User: The target is the dodecin domain-containing protein from Rhodopila globiformis.

Target sequence: MAVASVTKITAASADGFDAAVREGLERANKTLRNITGLHVMEQKASVNNGKISEYRVTMEVTFILES

Starting antibody Fv: VH: QVQLVQSGAEVKKPGASVKVSCKASGYTFTDYYMHWVRQAPGQGLEWMGEIYPGDGETNYNEKFKSRVTMTRDTSTSTVYMELSSLRSEDTAVYYCARLGRIFGLDLWGQGTTVTVSS VL: DIQMTQSPSSLSASVGDRVTITCRASQGIDNKLAWYQQKPGKAPKLLIYSASKLQTGVPSRFSGSGSGTDFTFTISSLQPEDIATYYCQQAGFDSSTFGQGTKLEIK

Predicted complex (target, then binder):
């Protein structure tokens, strides 16, 4: 029986929220196997001198733990 | 067989550097983070940092960041940890350990004893 | 930085006893938690990964539970070979921290 598990990751990119999501998934794939989905919880941006300097997402990734 | 084999014991003087090697075999070297963890005599485990052999990305414990460098050689499936400006408190057993694509270090090297004495 | 506070620092128990060790994270870590056994002169051995999953080849008397900040490691019936020091570890994506360890002795 496979068990789905969920964990949070925060990731950032200078290139937009979509890029931050891809960065977060790429990082999660280095640590976890069998990622099946993700759910974006938050989108935040850092601002410096009136310009966005960083796009940040917090997301839950769903993965299957093999037993 | 899946294993991590580390270089042999080292004796160093204060101010010197040490470079410990960790050779992986039996699995796809570039697919798993490699961590370094040390243990001073009679003390607990202390995380030093990690490297992803696939791209060489590193993350270091701030305590060691100014003195530690982690590298890898994908042609020999070997990671290296170099610690510079050694002090007597750096006397410890140094372990490499693989992160098993789970939240856990599932494969450990045998440890390398580094002794720093004047 | 996430601190891991492990309790107790040492304990003594009899063969057959239920042993419980706790670990608390200074902030939420979901299930990014592992438990290790270390016998004198040996490298640590992974027992429990992802907070509650038993590593292959580890006896079923070992278990882990918890999520977020509070985690529990249990030996359901202590055996003589379980004398060791036990560590929890938060295994974050970019950093990691070990608890200070729990030295387990047999009475």
């Amino acid at each position: 029986m496979a068990v789905a598990s969920v964990t949070k990751i925060t990731a950032a990119s200078a290139d937009g929220f979509d890029a931050a999501v891809r960065e977060g998934l790429e990082r999660a794939n280095k640590t976890l196997r069998n990622i099946t989905g993700l759910h974006v919880m938050e989108q935040k941006a850092s601002v410096n001198n009136g310009k966005i300097s960083e796009y940040r997402v917090t997301m839950e990734v769903t993965f299957i733990l093999e037993s | 067989q899946v294993q991590l084999v580390q270089s042999g014991a080292e004796v160093k003087k204060p101010g010197a550097s040490v470079k410990v090697s960790c050779k992986a075999s039996g699995y796809t070297f570039t697919d798993y983070y490699m961590h370094w963890v040390r243990q001073a005599p009679g003390q607990g485990l202390e995380w030093m940092g990690e490297i992803y052999p696939g791209d060489g990305e590193t993350n270091y414990n701030e305590k060691f960041k100014s003195r530690v460098t982690m590298t890898r050689d994908t042609s020999t499936s070997t990671v290296y940890m170099e610690l510079s400006s050694l002090r007597s408190e750096d006397t410890a057993v140094y372990y490499c350990a693989r992160l098993g694509r789970i939240f856990g270090l599932d494969l450990w090297g045998q440890g390398t004893t580094v002794t720093v004495s004047s | 930085d996430i601190q891991m506070t492990q309790s107790p620092s040492s304990l003594s128990a009899s063969v057959g006893d239920r042993v419980t060790i706790t670990c608390r994270a200074s902030q939420g870590i979901d299930n990014k938690l592992a438990w290790y056994q270390q016998k004198p002169g040996k490298a640590p051995k992974l027992l429990i990964y992802s907070a509650s999953k038993l590593q292959t080849g580890v006896p079923s008397r070992f278990s882990g539970s918890g999520s977020g900040t509070d985690f529990t490691f249990t030996i359901s019936s202590l055996q003589p070979e379980d004398i060791a020091t036990y560590y929890c570890q938060q295994a974050g994506f970019d950093s990691s921290t070990f608890g200070q360890g729990t030295k387990l002795e047999i009475k």

All structures and binding outcomes here are computed predictions, not experimental measurements.

What does L:D30T do in the first trial? Numbering is sequential along each chain, with H: for heavy, L: for light and no prefix for the target.

Model: Predicted affinity falls sharply. L:D30, in CDR-L1, hydrogen bonds to T7 and the backbone of K8 on a target strand. With threonine, the antibody cannot be placed reliably. A neutral, branched side chain probably cannot reproduce the carboxylate's bonds.

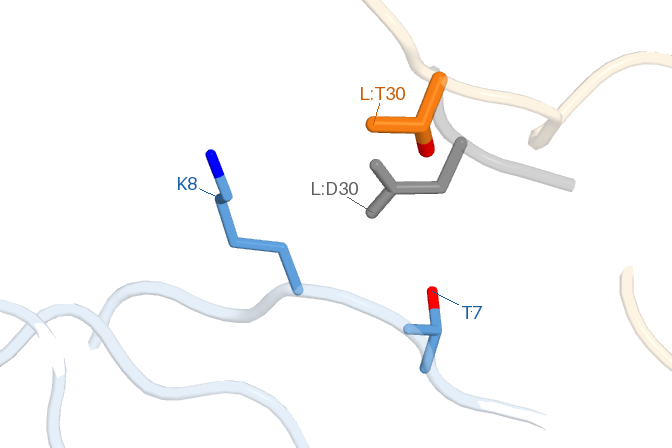
L:D30T beside T7 and K8, with the old side chain gray, the new one orange and target residues blue. Here and below, any dashes link polar atoms that lie close in one sampled model; the description keeps to bonds found in a majority of the models.

User: What about H:Y52Q+L:K32S+L:K53Y+L:F93I?

Model: Predicted binding is greatly reduced, and the binding mode becomes uncertain. In the parent sequence, H:Y52 rests against K30, L:K32 bonds to T7 and the K8 backbone, and L:K53 meets L65. L:F93 nestles among T7, I9, R27, A28, T31 and L32, between strand and helix. Any of these swaps could be responsible.

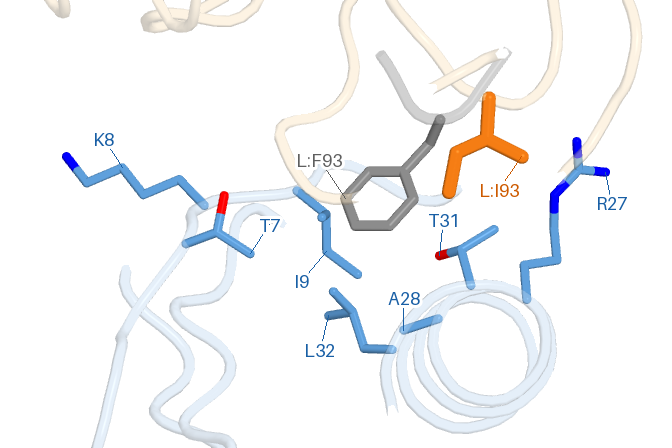
L:F93I among T7, I9, R27, A28, T31 and L32.

User: How does L:Y49Q+L:D94E fare?

Model: The pair is predicted to weaken binding severely. Framework residue L:Y49 only grazes L65 and E66, while L:D94 in CDR-L3 forms a salt bridge with R27. Glutamate keeps the charge at greater length, yet no dependable complex emerges. The two effects cannot be separated.

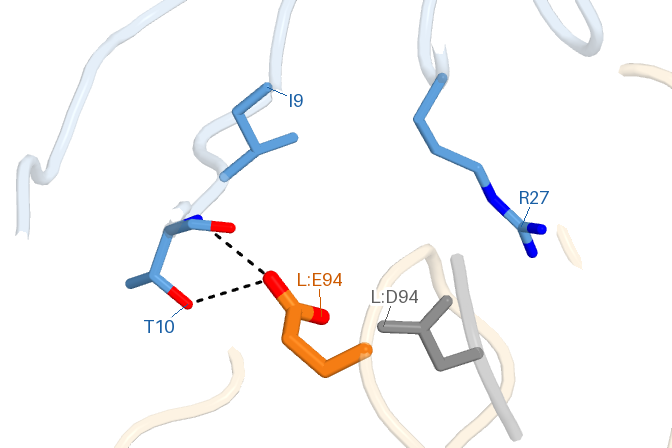
L:D94E near I9, T10 and R27.

User: And L:S50P, in CDR-L2?

Model: Predicted affinity decreases steeply, leaving the antibody's position unresolved. L:S50 merely brushes L65, so its contacts do not explain the drop. Proline restricts the backbone and may distort the loop.

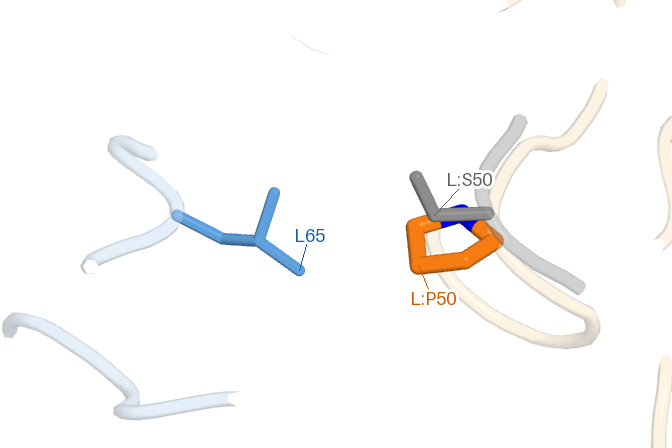
L:S50P near L65, with the variant overlaid on the parent's pose.

User: What happens with H:L99D+L:N31Q?

Model: Predicted affinity rises, and both swaps enter the parent sequence. L:N31 only skims S5, V6, T7 and F63, whereas the longer glutamine hydrogen bonds to T7 and the V6 backbone. In CDR-H3, H:L99 lies against T31, which aspartate hardly reaches. L:K32 also settles against T7, and L:K53 loosens from L65. The new strand bonds are a plausible source of the gain, though neither swap is tested alone.

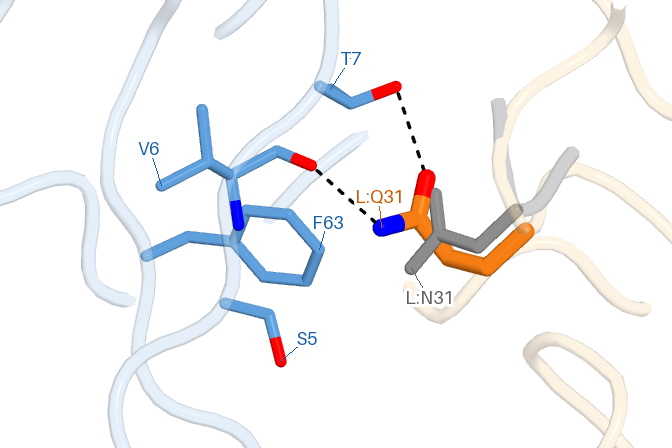
L:N31Q beside S5, V6, T7 and F63.

User: What does L:Q31Y do on that background?

Model: It is predicted to weaken binding greatly. Tyrosine still bonds to the V6 backbone and lays its ring against V6 and F63, but the hydrogen bond to T7 disappears. This spot seems to suit a slender polar side chain better than an aromatic one.

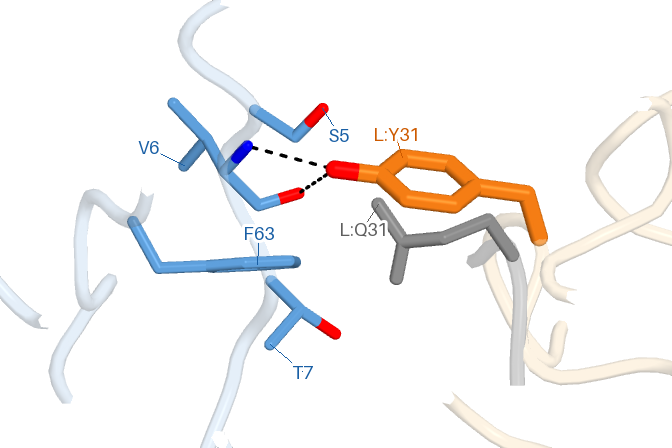
L:Q31Y beside S5, V6, T7 and F63.

User: How about H:D31H+L:F93W?

Model: There is a large decrease in predicted affinity, with no trustworthy arrangement of the complex. H:D31 in CDR-H1 has only a glancing contact with K30, while L:F93 fits among T7, I9, R27, A28 and T31. Tryptophan may be too bulky there, although the histidine could also contribute.

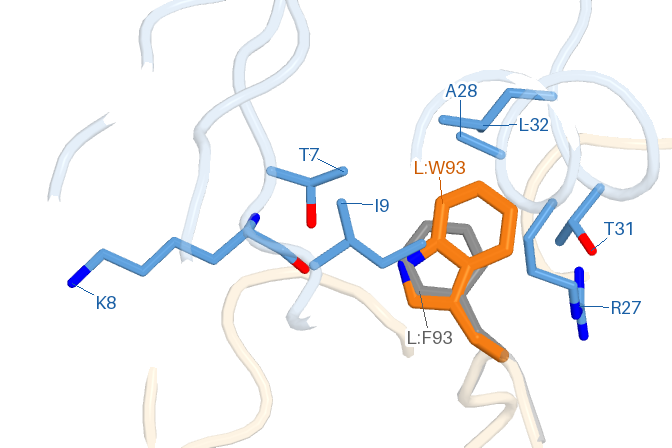
L:F93W among T7, I9, R27, A28 and T31, with the variant overlaid on the parent's pose.

User: What comes of H:Y33S+H:R101W+H:F103L+L:D94Y?

Model: Predicted affinity drops a long way, and the new contacts cannot be read reliably. In the parent sequence, H:Y33 bonds to R27 and leans on R27 and K30. H:R101 bonds to the backbone at N29, L32 and R33, H:F103 covers T7, T31 and L32, and L:D94 pairs with R27. With so much altered, no single swap can be blamed.

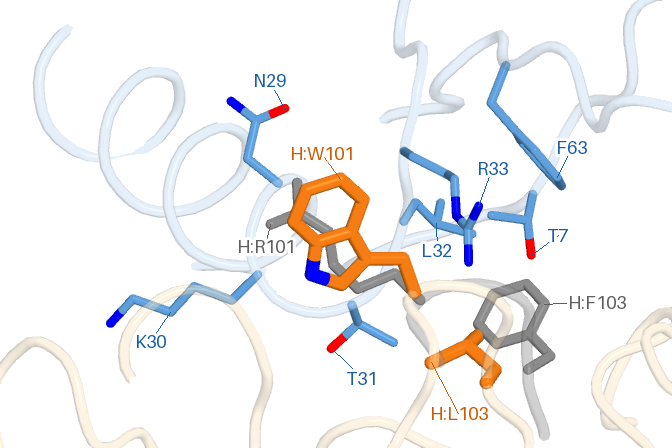
H:R101W+H:F103L near T7, N29, T31, L32 and R33, with the variant overlaid on the parent's pose.

User: And H:R101P by itself?

Model: Predicted binding is much reduced, with no settled binding mode. Arginine lies along T31 and L32, where the target helix turns into a loop, and bonds to the backbone there, including a main-chain link with R33. Proline has no hydrogen bond donor and may also reshape CDR-H3, so either effect could matter.

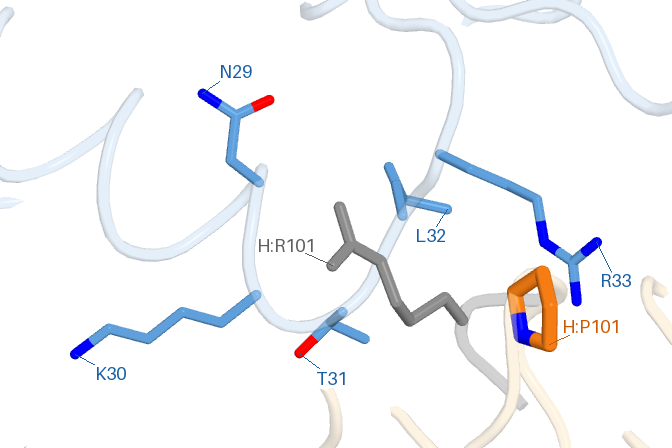
H:R101P near N29, T31, L32 and R33, with the variant overlaid on the parent's pose.

User: What does L:Y49R do?

Model: Predicted binding is essentially unchanged, so the parent sequence keeps tyrosine. The ring now rests on L65, whereas arginine finds no lasting partner, and H:R101 shifts its packing from L32 to K30. This framework contact appears dispensable.

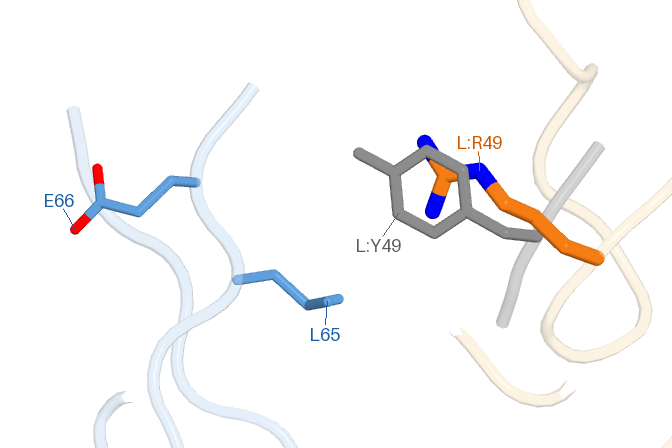
L:Y49R near L65 and E66.

User: How does H:Y33F+H:D55S+H:F103W+L:K53H turn out?

Model: Predicted affinity falls heavily, and the docking becomes uncertain. The swaps remove the H:Y33 hydroxyl, its likely link to R27, and the charge that pairs H:D55 with K30. They also enlarge the ring that covers T7, T31 and L32, and replace L:K53, which is only lightly in touch with L65. Lost polar contacts and crowding are both possible causes.

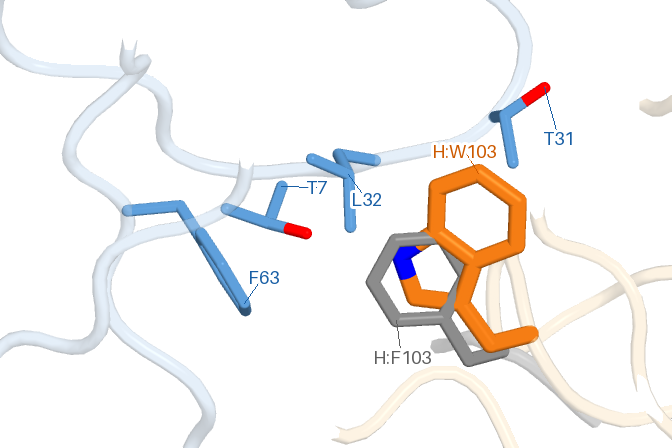
H:F103W near T7, T31, L32 and F63, with the variant overlaid on the parent's pose.

User: What about H:D99L+L:F93S?

Model: Together they are predicted to weaken binding drastically, and the antibody finds no clear placement. H:D99, which grazes T31, returns to the leucine of the starting design. Serine cannot fill the space L:F93 occupies between strand and helix, making it the likelier cause, though it is not isolated.

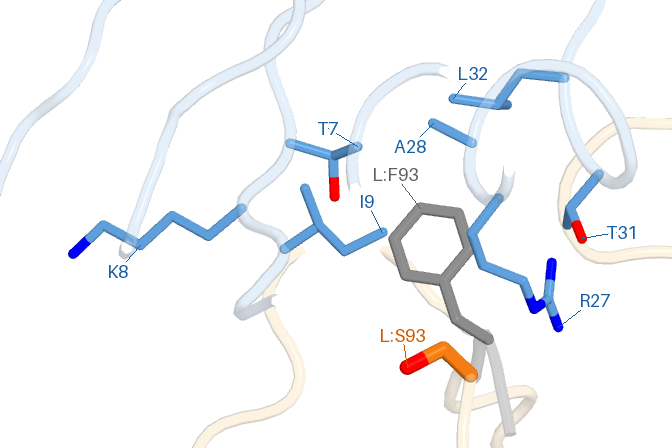
L:F93S among T7, I9, R27, A28 and T31, with the variant overlaid on the parent's pose.

User: And H:Y52D+H:D99E+L:F93L+L:D94A?

Model: Predicted binding is strongly reduced, with no reliable complex to inspect. The ring of H:Y52 against K30 and the L:D94 salt bridge to R27 are both removed, and H:D99 is lengthened near T31. Leucine keeps L:93 hydrophobic but lacks phenylalanine's broad, flat face. Their separate shares are unknown.

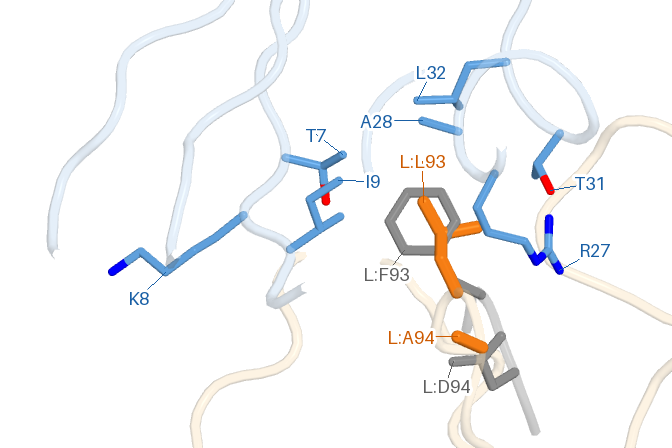
L:F93L+L:D94A near T7, I9, R27, A28 and T31.

User: What is the effect of L:D94W?

Model: Predicted affinity increases, and the swap joins the parent sequence. Aspartate's salt bridge with R27 gives way to a tryptophan that lies against I9 and R27 and hydrogen bonds to the T10 backbone. Covering that surface while bonding to the strand appears to be worth more than the charge pair. Elsewhere, H:R101 moves its packing from L32 to K30 and bonds to the K30 backbone, while H:D55 comes near the like-charged E26.

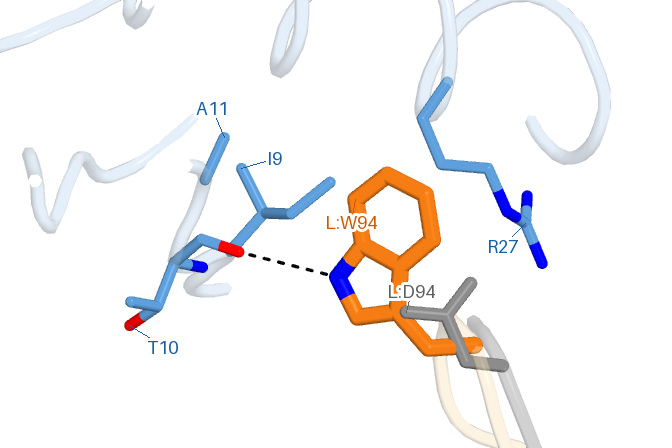
L:D94W beside I9, T10, A11 and R27.

User: How does H:Y33R+H:Y52W+L:Q31Y+L:F93T do?

Model: Predicted affinity decreases greatly, and the pose is left in doubt. H:Y33R puts a positive charge where tyrosine meets R27 and K30, and H:Y52W adds bulk by K30. L:F93T removes the ring between strand and helix. L:Q31Y replaces the glutamine bonded to V6 and T7, a swap already costly alone, so the others cannot be judged.

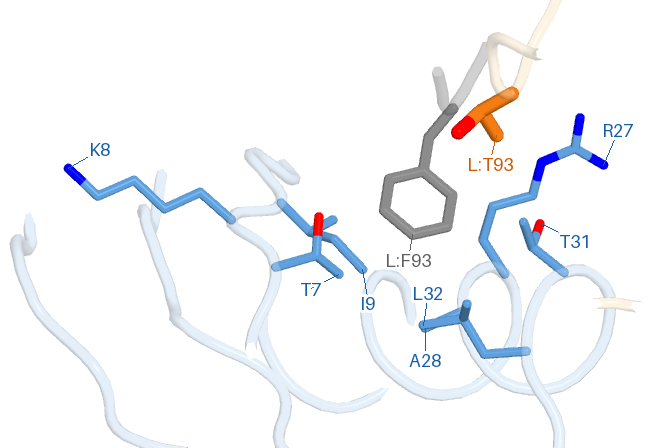
L:F93T among T7, I9, R27, A28, T31 and L32.

User: What happens with L:D30T+L:S50D?

Model: Predicted binding is again much reduced. L:D30 here bonds to T7 and the K8 backbone and forms a salt bridge with K8, and threonine holds none of these. L:50 has no stable target contact as either residue. L:Q31 also loses its V6 bond and H:F103 slips off T7, although L:F93 gains a backbone bond to R27. Together with the first trial, this suggests L:D30 anchors the antibody to the strand.

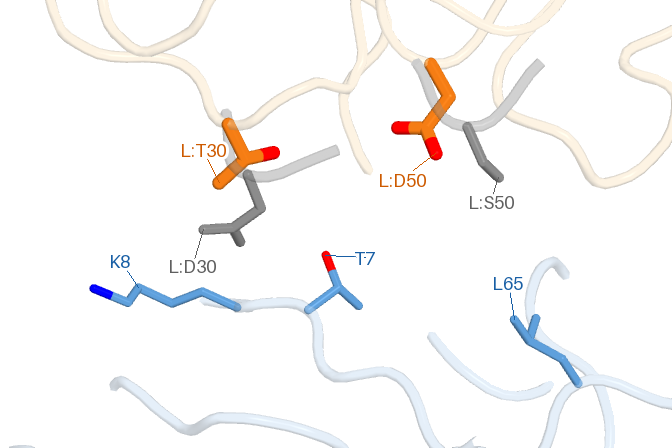
L:D30T+L:S50D near T7, K8 and L65.

User: What about H:D31K+H:Y32K+H:Y33G+H:I102F?

Model: This set is predicted to strengthen binding, and all four swaps pass into the parent sequence. H:I102 only skims T31 and R33, whereas phenylalanine reaches a hydrophobic patch formed by L32, F63 and L65. CDR-H1 largely lets go: H:31 trades a faint contact with K30 for one with R33, H:32 loses its bond to R33, and H:33 leaves R27 and K30.

H:R101 also releases N29 and K30, while L:Q31 gains a bond to S5 and L:F93 a backbone bond to R27. The new hydrophobic packing may outweigh the losses, but no variant isolates it.

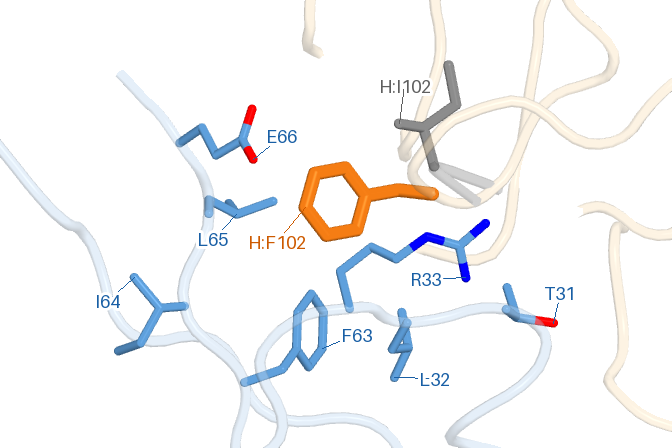
H:I102F near T31, L32, R33, F63 and L65.

User: And H:D99A?

Model: Predicted affinity stays about level, and the parent sequence keeps aspartate. Its faint contact with T31 disappears with alanine, while H:R101 comes to rest against R33. The carboxylate seems to contribute little in this background.

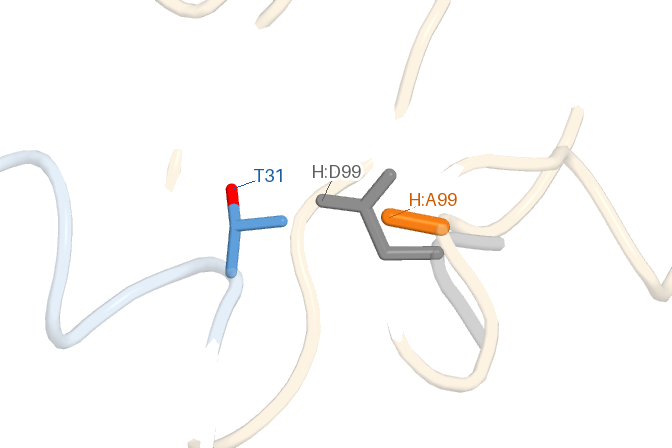
H:D99A near T31.

User: Which design is best overall?

Model: It is the one carrying H:D31K+H:Y32K+H:Y33G+H:L99D+H:I102F+L:N31Q+L:D94W. Its predicted affinity is far above that of the start, and its interface is modelled with confidence.

Final sequence: VH: QVQLVQSGAEVKKPGASVKVSCKASGYTFTKKGMHWVRQAPGQGLEWMGEIYPGDGETNYNEKFKSRVTMTRDTSTSTVYMELSSLRSEDTAVYYCARDGRFFGLDLWGQGTTVTVSS VL: DIQMTQSPSSLSASVGDRVTITCRASQGIDQKLAWYQQKPGKAPKLLIYSASKLQTGVPSRFSGSGSGTDFTFTISSLQPEDIATYYCQQAGFWSSTFGQGTKLEIK

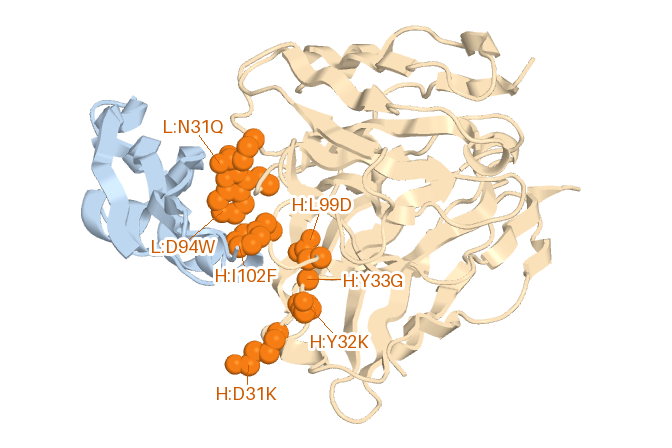
The final complex, with the target pale blue, the binder pale orange and side chains that differ from the start as orange spheres.

User: What does this target want from a binder?

Model: The predictions favor polar side chains along the strand from S5 to K8: aspartate at L:30, glutamine at L:31 and lysine at L:32, all bonding to T7 and the nearby backbone. Single swaps support the first two, while L:K32 is supported mainly by its contacts.

They also favor aromatic rings over the neighboring surface. L:F93 sits between strand and helix, L:W94 covers I9 and R27, H:F103 covers T7, T31 and L32, and H:F102 meets L32, F63 and L65. Only the tryptophan is tested alone, though every variant replacing L:F93 or H:F103 has much lower predicted affinity.

On the helix, the best model pairs acids with the target's positive charges, H:E50 with R27 and H:D55 and H:E57 with K30, while H:Y52 rests against K30. Not every polar contact is needed, since those of L:D94 and H:Y33 with R27 are given up as predicted affinity rises. L:49 and H:99 each tolerate a quite different side chain.

The predictions argue against threonine at L:30, tyrosine at L:31 and proline at L:50 or H:101, and, less directly, against replacing the phenylalanines at L:93 and H:103.